Engineer: The target is ClpS, an adaptor for the ATP-dependent Clp protease, from a Phycisphaerales bacterium. Its sequence is MPQDNESMPIDPPSFEESNETATATPELVEPIMDRLPPYAVLLHNDEVTDMLDVIETITDVTPLNRHRAVEVMLEAHMQGVSLVLTTHRELAELYMEQFESKGLTVTIEPAR

The binder is a 112-residue nanobody, numbered sequentially along its chain, which starts as EVQLVESGGGLVQAGGSLRLSCVASGIIISEHVMAWYRQPPGNERDWVATIYGDVTLYADSVKGRFTVSRDNAKNTLYLQMNSLEPEDTATYYCWDKNTKIWGQGTLVTVSS

Folding the sequences together gives this model.
Amino acid sequence: MPQDNESMPIDPPSFEESNETATATPELVEPIMDRLPPYAVLLHNDEVTDMLDVIETITDVTPLNRHRAVEVMLEAHMQGVSLVLTTHRELAELYMEQFESKGLTVTIEPAR
Amino acid sequence: EVQLVESGGGLVQAGGSLRLSCVASGIIISEHVMAWYRQPPGNERDWVATIYGDVTLYADSVKGRFTVSRDNAKNTLYLQMNSLEPEDTATYYCWDKNTKIWGQGTLVTVSS
Repeated sequence: MPQDNESMPIDPPSFEESNETATATPELVEPIMDRLPPYAVLLHNDEVTDMLDVIETITDVTPLNRHRAVEVMLEAHMQGVSLVLTTHRELAELYMEQFESKGLTVTIEPAR
Repeated sequence: EVQLVESGGGLVQAGGSLRLSCVASGIIISEHVMAWYRQPPGNERDWVATIYGDVTLYADSVKGRFTVSRDNAKNTLYLQMNSLEPEDTATYYCWDKNTKIWGQGTLVTVSS
């Protein structure tokens, strides 16, 4: 799956989903990744949440390492919003839900 | 009790360089999120750069020209400013995110 034609390697969707699968699932999504628009996952400033908890959430939820998680947290705080990563819509929606379940405000939008 | 004292501002010609210092007391700067902001004449204070641990972040307008660093033995934060432009004219402030304390500022004027 996934995205990934550009600068940094990002986990694609593996996703999954693939296929053999007997009864149900082709969901898969054949990744025609270059034809589907990627989505940006954006973390918004959160004024009083413990910085360490934000960093830990980013590293628990996404494949970002701790250095990138610190950068994302700091950028959101200093500039109001930070790009966490860009991925396919369904995974971006899952990230948004996982961040929101931990009390952080995340939105998604088409990249570009 | 917590004090941040900036120095190193002055008049410099466009294309020049200047290094600002911020001496901190009452905190250990290597344990805090430290930042530089600047306030151009007649404008609001704008974020310039942040350092936390080994992570640095920069505003787009200064990337590649400015470098934030610190000397932990002297408890001093630095901002090295190269390739200065008239738009960099501002009062520069040191800020400690953890205590929310600002320094008093040091004026930088870049002439063309």

Where is the site?

Analyst: On a helical surface comprising the target's Met51, Leu52, Ile55, His67, Val70, Glu71, Met73, Leu74, Glu75, His77, Met78 and Gln79. Every structure and outcome here is a prediction, with no experimental support. Each mutant is compared with the template, the best design so far.

Engineer: Take aspartate in place of Lys97, in the binder's CDR3. What happens to the bound state?

Analyst: The starting design has no reliable pose, so the lysine has no contacts to report. The predicted bound state is greatly stabilised, and this mutant becomes the template. Asp97 hydrogen-bonds to the target's His77 and rests against it. A short carboxylate probably suits the histidine ring better than a long, positive chain.

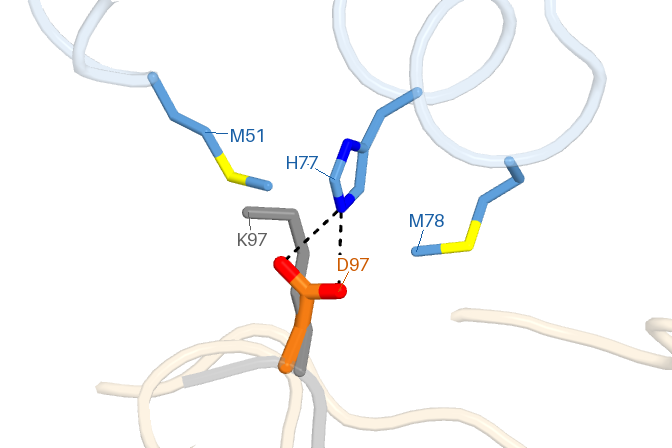
Aspartate in place of Lys97 near the target's Met51, His77 and Met78, with the old side chain gray, the new one orange and target residues blue. Throughout, dashed lines are the polar contacts of just the one model drawn; the discussion ignores those that don't recur across predictions.

Engineer: Now tyrosine in place of Asp97, the partner of the target's His77. Gain, loss or neutral?

Analyst: A large predicted loss, so aspartate stays. No convincing pose remains. Tyrosine can form hydrogen bonds, but it is uncharged and probably holds its hydroxyl too far out.

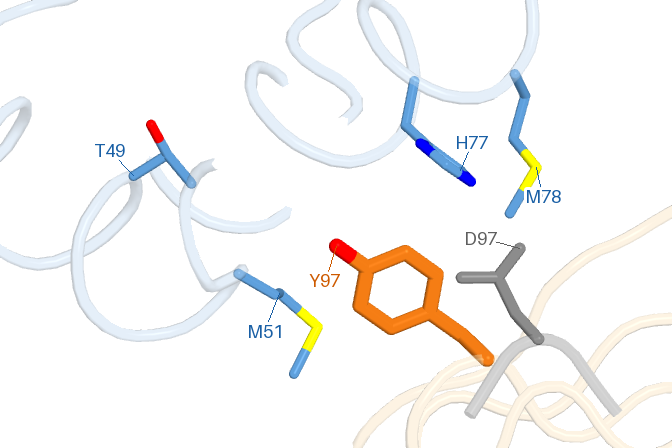
Tyrosine in place of Asp97, with the target's Thr49, Met51, His77 and Met78.

Engineer: In CDR2, take isoleucine in place of Val55 and valine in place of Leu57. Val55 touches the target's His67, Val70, Glu71 and Leu74, and Leu57 its Glu71, Leu74 and Glu75. Does this mutant bind less well?

Analyst: No, it is predicted to bind better, and both mutations enter the template. The partners are unchanged. The new shapes may fit the helix more snugly, but neither mutation can be credited alone.

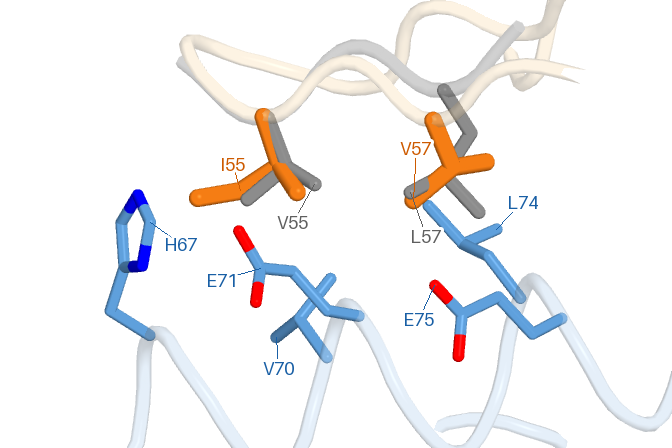
Isoleucine in place of Val55 and valine in place of Leu57, beside the target's His67, Val70, Glu71, Leu74 and Glu75.

Engineer: Is asparagine in place of the binder's new Ile55, with those same partners, harmful or helpful?

Analyst: Harmful in the prediction, so isoleucine stays. Asn55 hydrogen-bonds to the target's His67 and still touches Val70, but loses Glu71 and Leu74. The bond apparently fails to repay the lost nonpolar packing.

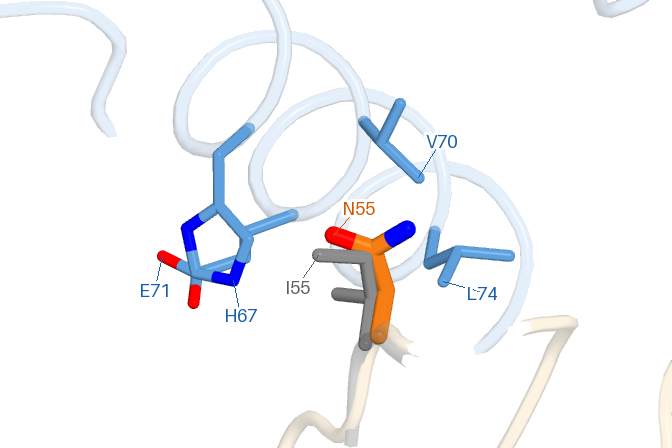
Asparagine in place of the binder's Ile55, with the target's His67, Val70, Glu71 and Leu74.

Engineer: Tyr52 in CDR2 lies against the target's Leu74. Claim: valine in its place makes a better binder. Agree or disagree?

Analyst: Disagree; predicted binding is far worse, and tyrosine stays. The nanobody shifts, bringing Val52 onto the target's Ile55 and Val70. The binder's Ile55 trades Glu71 for Arg66 and its Asp97 picks up Met51, while its Trp47 leaves Gln79 and its Thr50 leaves Met78. Valine seems too small to reach this hydrophobic patch without displacing the rest.

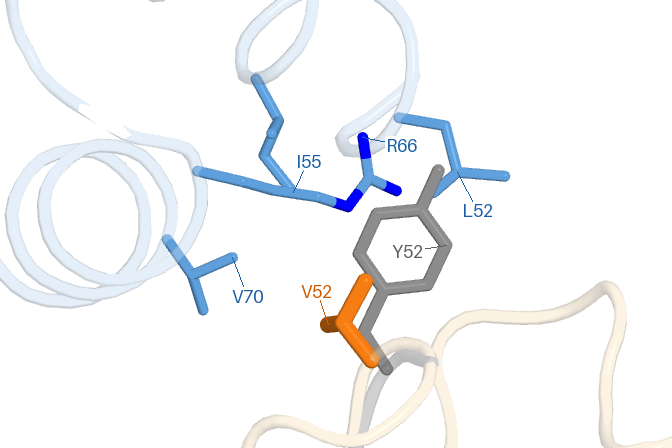
Valine in place of Tyr52, with the old binder overlaid on the new pose near the target's Leu52, Ile55, Arg66 and Val70.

Engineer: Take valine in place of Thr50 and leucine in place of Lys100. Thr50, in CDR2, contacts the target's Leu74 and Met78, while Lys100, in CDR3, only grazes its His77. How does the bound state respond?

Analyst: It is predicted to be greatly destabilised, so neither is kept. No dependable pose emerges. Valine is about threonine's size, so the missing hydroxyl may matter, but losing the lysine could also be responsible.

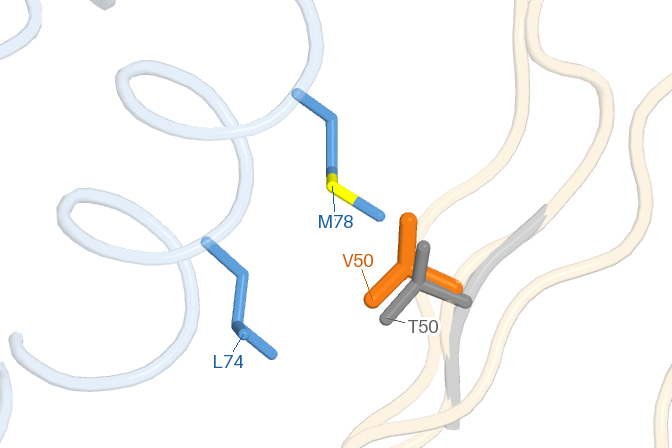
Valine in place of Thr50, overlaid on the earlier pose beside the target's Leu74 and Met78.

Engineer: What about tryptophan in place of Tyr52, which touches the target's Leu74? Gain, loss or neutral?

Analyst: A predicted gain, and it joins the template. Trp52 keeps Leu74 and also reaches the target's Ile55, Val70 and Met73. Its broad indole ring probably covers hydrophobic surface that neither tyrosine nor valine can span. In this template, the binder's Ile55 rests on just His67 and Val70.

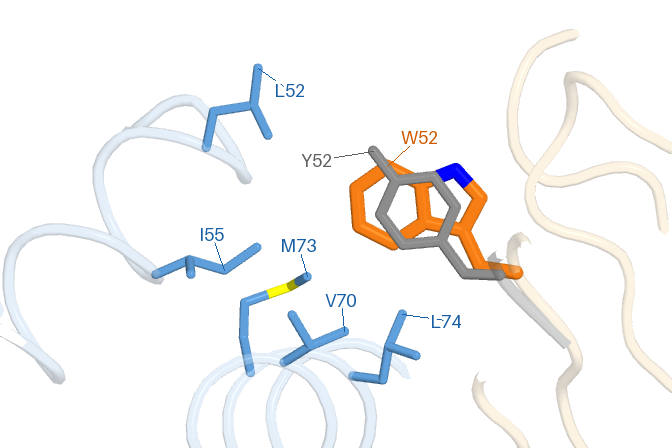
Tryptophan in place of Tyr52, among the target's Leu52, Ile55, Val70, Met73 and Leu74.

Engineer: Thr99 in CDR3 makes no lasting contact with the target. With asparagine in its place, is binding weaker?

Analyst: No, predicted binding is about the same, and the template keeps threonine. Asn99 also stays clear of the target, which probably explains why this polar exchange matters so little.

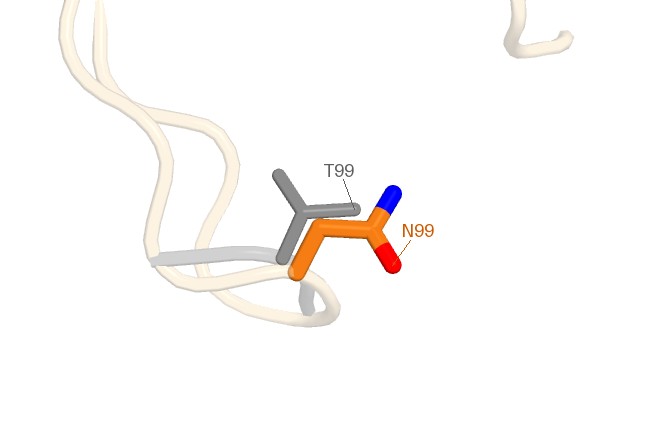
Asparagine in place of Thr99, with no target residue near enough to draw.

Engineer: Is serine in place of Asp97, which hydrogen-bonds to the target's His77, harmful or helpful?

Analyst: Very harmful in the prediction, so aspartate stays. The pose moves and Ser97 finds no stable partner. Being small and polar seems insufficient here without the carboxylate's reach or charge.

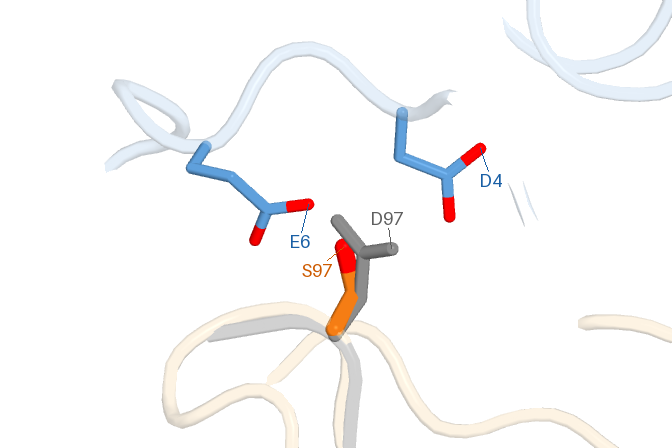
Serine in place of Asp97, with the old binder overlaid on the new pose near the target's Asp4 and Glu6.

Engineer: Combine that serine with arginine in place of the binder's Ile55, which lies on the target's His67 and Val70. Claim: this mutant beats the template.

Analyst: Disagree; it is predicted to bind far worse and is dropped. It has no credible pose. Arginine may sit poorly near the target's Arg66 and Arg68, but serine alone already causes a large loss, so arginine's share is unknown.

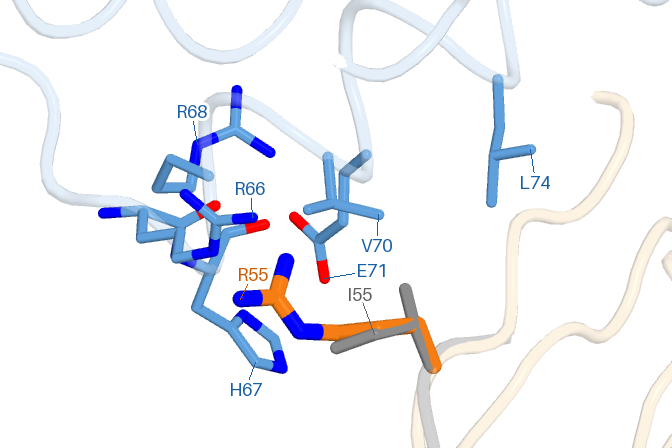
Arginine in place of the binder's Ile55, overlaid on the earlier pose near the target's Arg66, His67, Arg68, Val70, Glu71 and Leu74.

Engineer: Put lysine back in place of Asp97, the partner of the target's His77. What is the effect on the bound state now?

Analyst: The modelled complex is greatly destabilised, and aspartate stays. Lys97 touches the target's Met51 and His77, and the binder's Trp52 adds Met51 and Leu52, but the hydrogen bond is gone. Extra packing apparently cannot replace it.

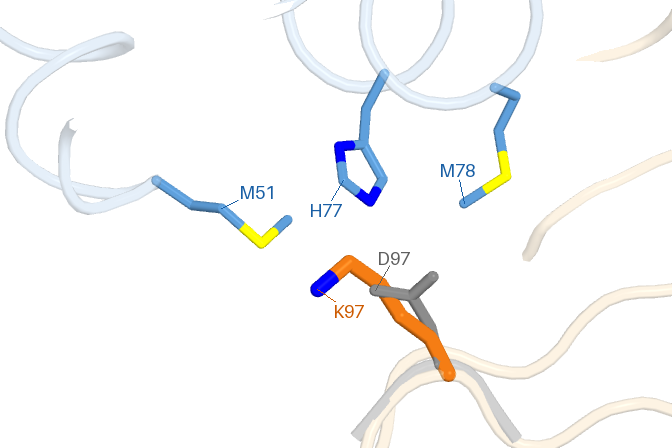
Lysine in place of Asp97, with the target's Met51, His77 and Met78.

Engineer: Next are leucine in place of the binder's Ile55, which rests on the target's His67 and Val70, and histidine in place of Thr56, which brushes its Glu71. Gain, loss or neutral?

Analyst: A large predicted loss, so the template stands. The pose changes, leaving Leu55 only skimming the target's Leu52 and Leu74, and His56 without a regular partner. The binder's Trp52 trades Val70 for Met51, its Tyr37 leaves Met78, and its Val57 leaves Glu71. Leucine's different branching may unseat the loop, though histidine could too.

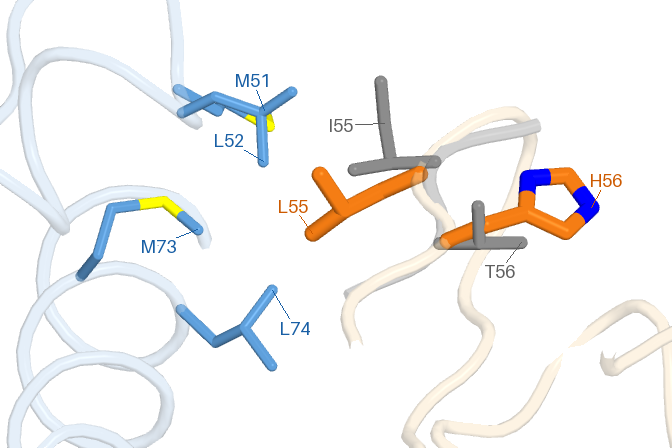
Leucine in place of Ile55 and histidine in place of Thr56, with the old binder overlaid on the new pose near the target's Met51, Leu52, Met73 and Leu74.

Engineer: With aspartate in place of Thr50, which contacts the target's Leu74 and Met78, does the nanobody bind less well?

Analyst: Yes, far less well by prediction, so threonine stays. No trustworthy pose is found. Burying a charge against those nonpolar side chains is probably costly.

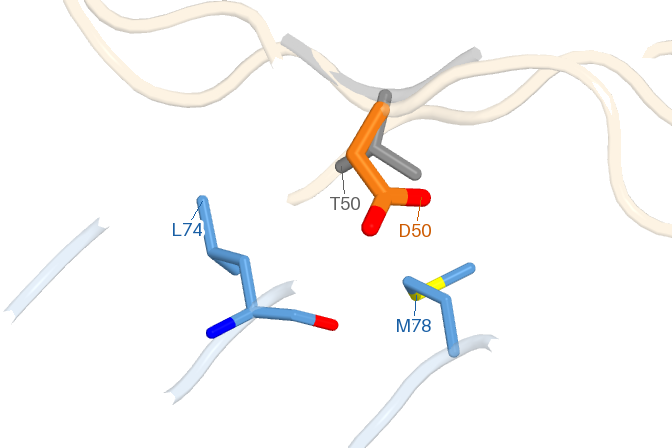
Aspartate in place of Thr50, overlaid on the earlier pose beside the target's Leu74 and Met78.

Engineer: Consider tyrosine in place of Asp97 again, now with Trp52 in the binder. The aspartate still bonds to the target's His77. Harmful or helpful?

Analyst: Predicted to be very harmful, and aspartate stays. Again there is no reliable pose, suggesting that the improved CDR2 cannot compensate for losing the carboxylate.

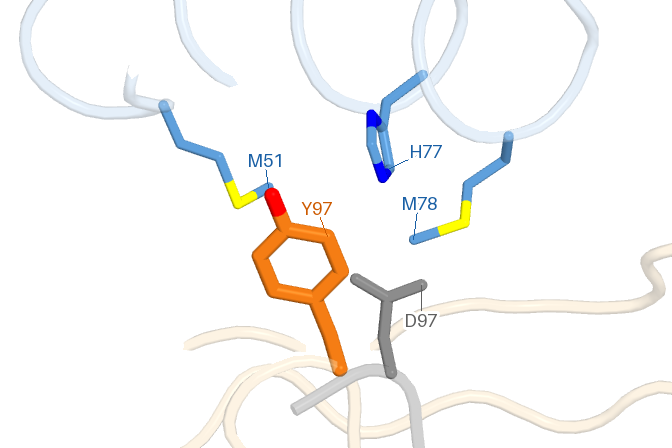
Tyrosine in place of Asp97, beside the target's Met51, His77 and Met78.

Engineer: The binder's Val57 lies on the target's Glu71, Leu74 and Glu75. Claim: isoleucine in its place binds better.

Analyst: Disagree; predicted binding is about equal, and valine stays. Ile57 keeps the same partners, though the binder's Thr50 loses touch with Leu74. There seems to be room for the extra carbon, but no net benefit.

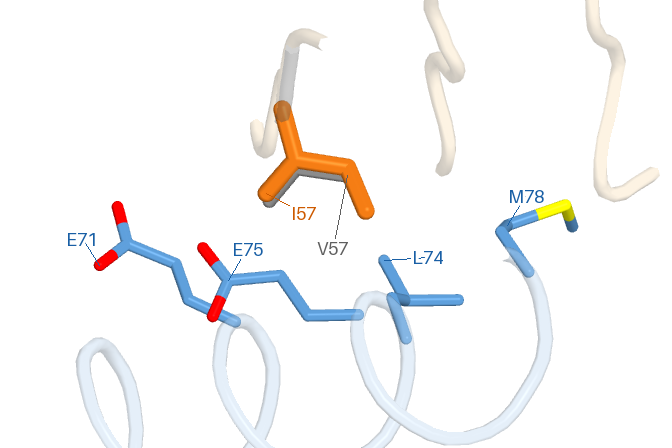
Isoleucine in place of Val57, with the target's Glu71, Leu74, Glu75 and Met78.

Engineer: Take leucine in place of Thr50 and serine in place of Trp52. The threonine touches the target's Leu74 and Met78, and the tryptophan its Ile55, Val70, Met73 and Leu74. How does the bound state fare?

Analyst: It is greatly destabilised in the prediction, and neither is kept. No convincing pose remains. Serine probably uncovers the hydrophobic patch and leucine may crowd its neighbours, but their effects cannot be separated.

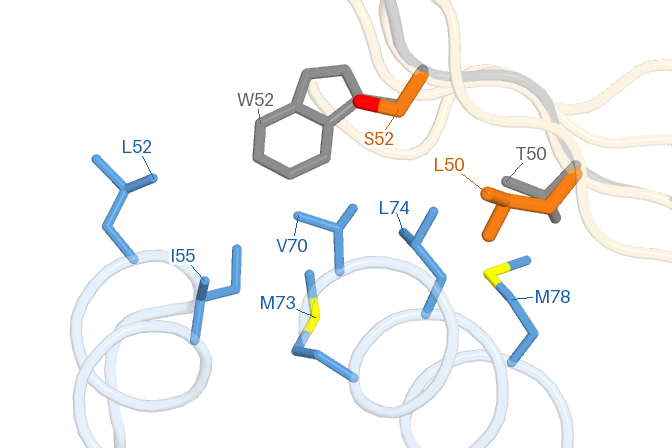
Leucine in place of Thr50 and serine in place of Trp52, overlaid on the earlier pose near the target's Ile55, Val70, Met73, Leu74 and Met78.

Engineer: Now pair leucine in place of the binder's Ile55 with asparagine in place of Thr56. The old residues meet the target's His67 and Val70 and, faintly, Glu71, respectively. Gain, loss or neutral?

Analyst: A large predicted loss, leaving the template unchanged. In a shifted pose, Leu55 meets the target's Pro12, Val70 and Leu74, while Asn56 holds no contact. The binder's Glu31 reaches Ile10, its Trp52 reaches Pro12, and its Tyr37 exchanges packing on Met78 for a hydrogen bond to that residue's backbone. Both Leu55 mutants move, but both also lose Thr56, so the cause stays open.

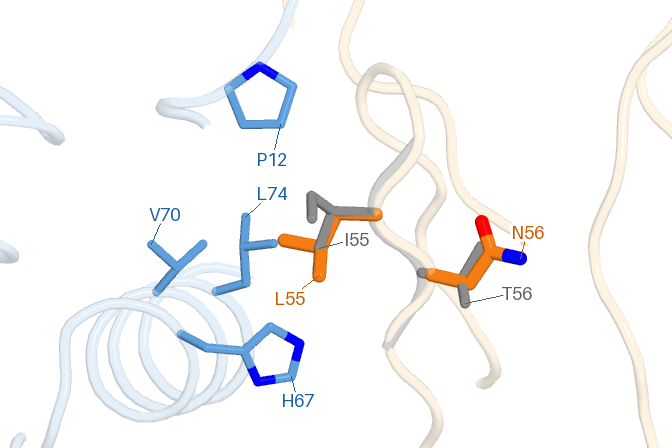
Leucine in place of Ile55 and asparagine in place of Thr56, with the old binder overlaid on the new pose near the target's Pro12, His67, Val70 and Leu74.

Engineer: Val33 in CDR1 only grazes the target's Met51 and Leu74. With glycine in its place, is binding weaker?

Analyst: Yes, predicted binding is far weaker, so valine stays. Gly33 has no persistent target contact. Losing such light touches hardly explains the drop; valine may support the neighbouring loops, which glycine would loosen.

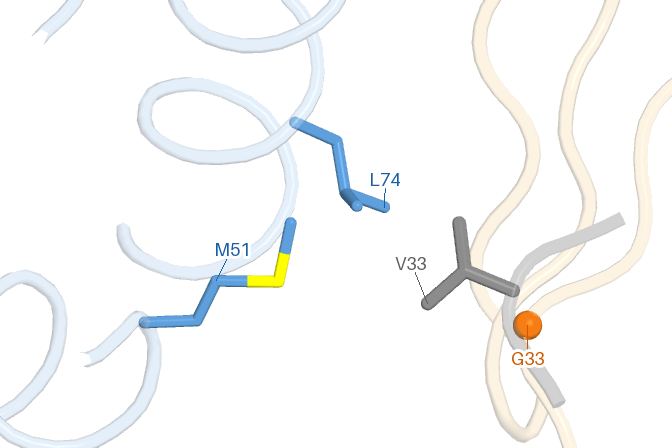
Glycine in place of Val33, with the target's Met51 and Leu74.

Engineer: Which design is best overall?

Analyst: The one carrying Trp52, Ile55, Val57 and Asp97. It has a confidently modelled interface and is predicted to bind far better than the start. Its sequence is EVQLVESGGGLVQAGGSLRLSCVASGIIISEHVMAWYRQPPGNERDWVATIWGDITVYADSVKGRFTVSRDNAKNTLYLQMNSLEPEDTATYYCWDDNTKIWGQGTLVTVSS

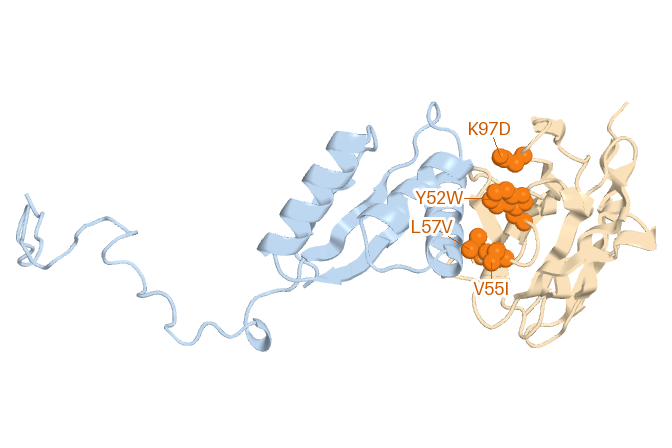
The final complex, with the target pale blue, the binder pale orange and side chains that differ from the start as orange spheres.

Engineer: So what does this target want from a binder?

Analyst: The predictions favor a hydrophobic face with a well-placed polar anchor. The anchor is the binder's Asp97, hydrogen-bonded to the target's His77. Position 52 wants a large aromatic, with tryptophan covering the target's Ile55, Val70, Met73 and Leu74. Position 55 suits isoleucine, against His67 and Val70, and position 57 takes valine or isoleucine, along Glu71, Leu74 and Glu75. The binder's Thr50 sits on Leu74 and Met78, while its framework residues Tyr37 and Trp47 also cover Met78, with Trp47 reaching Gln79.

In the binder, the predictions argue against lysine, serine or tyrosine at 97, a small residue at 52, asparagine at 55, aspartate at 50 and glycine at 33. Changing 55 and 56 together also fares badly, whereas position 99, away from the target, tolerates asparagine.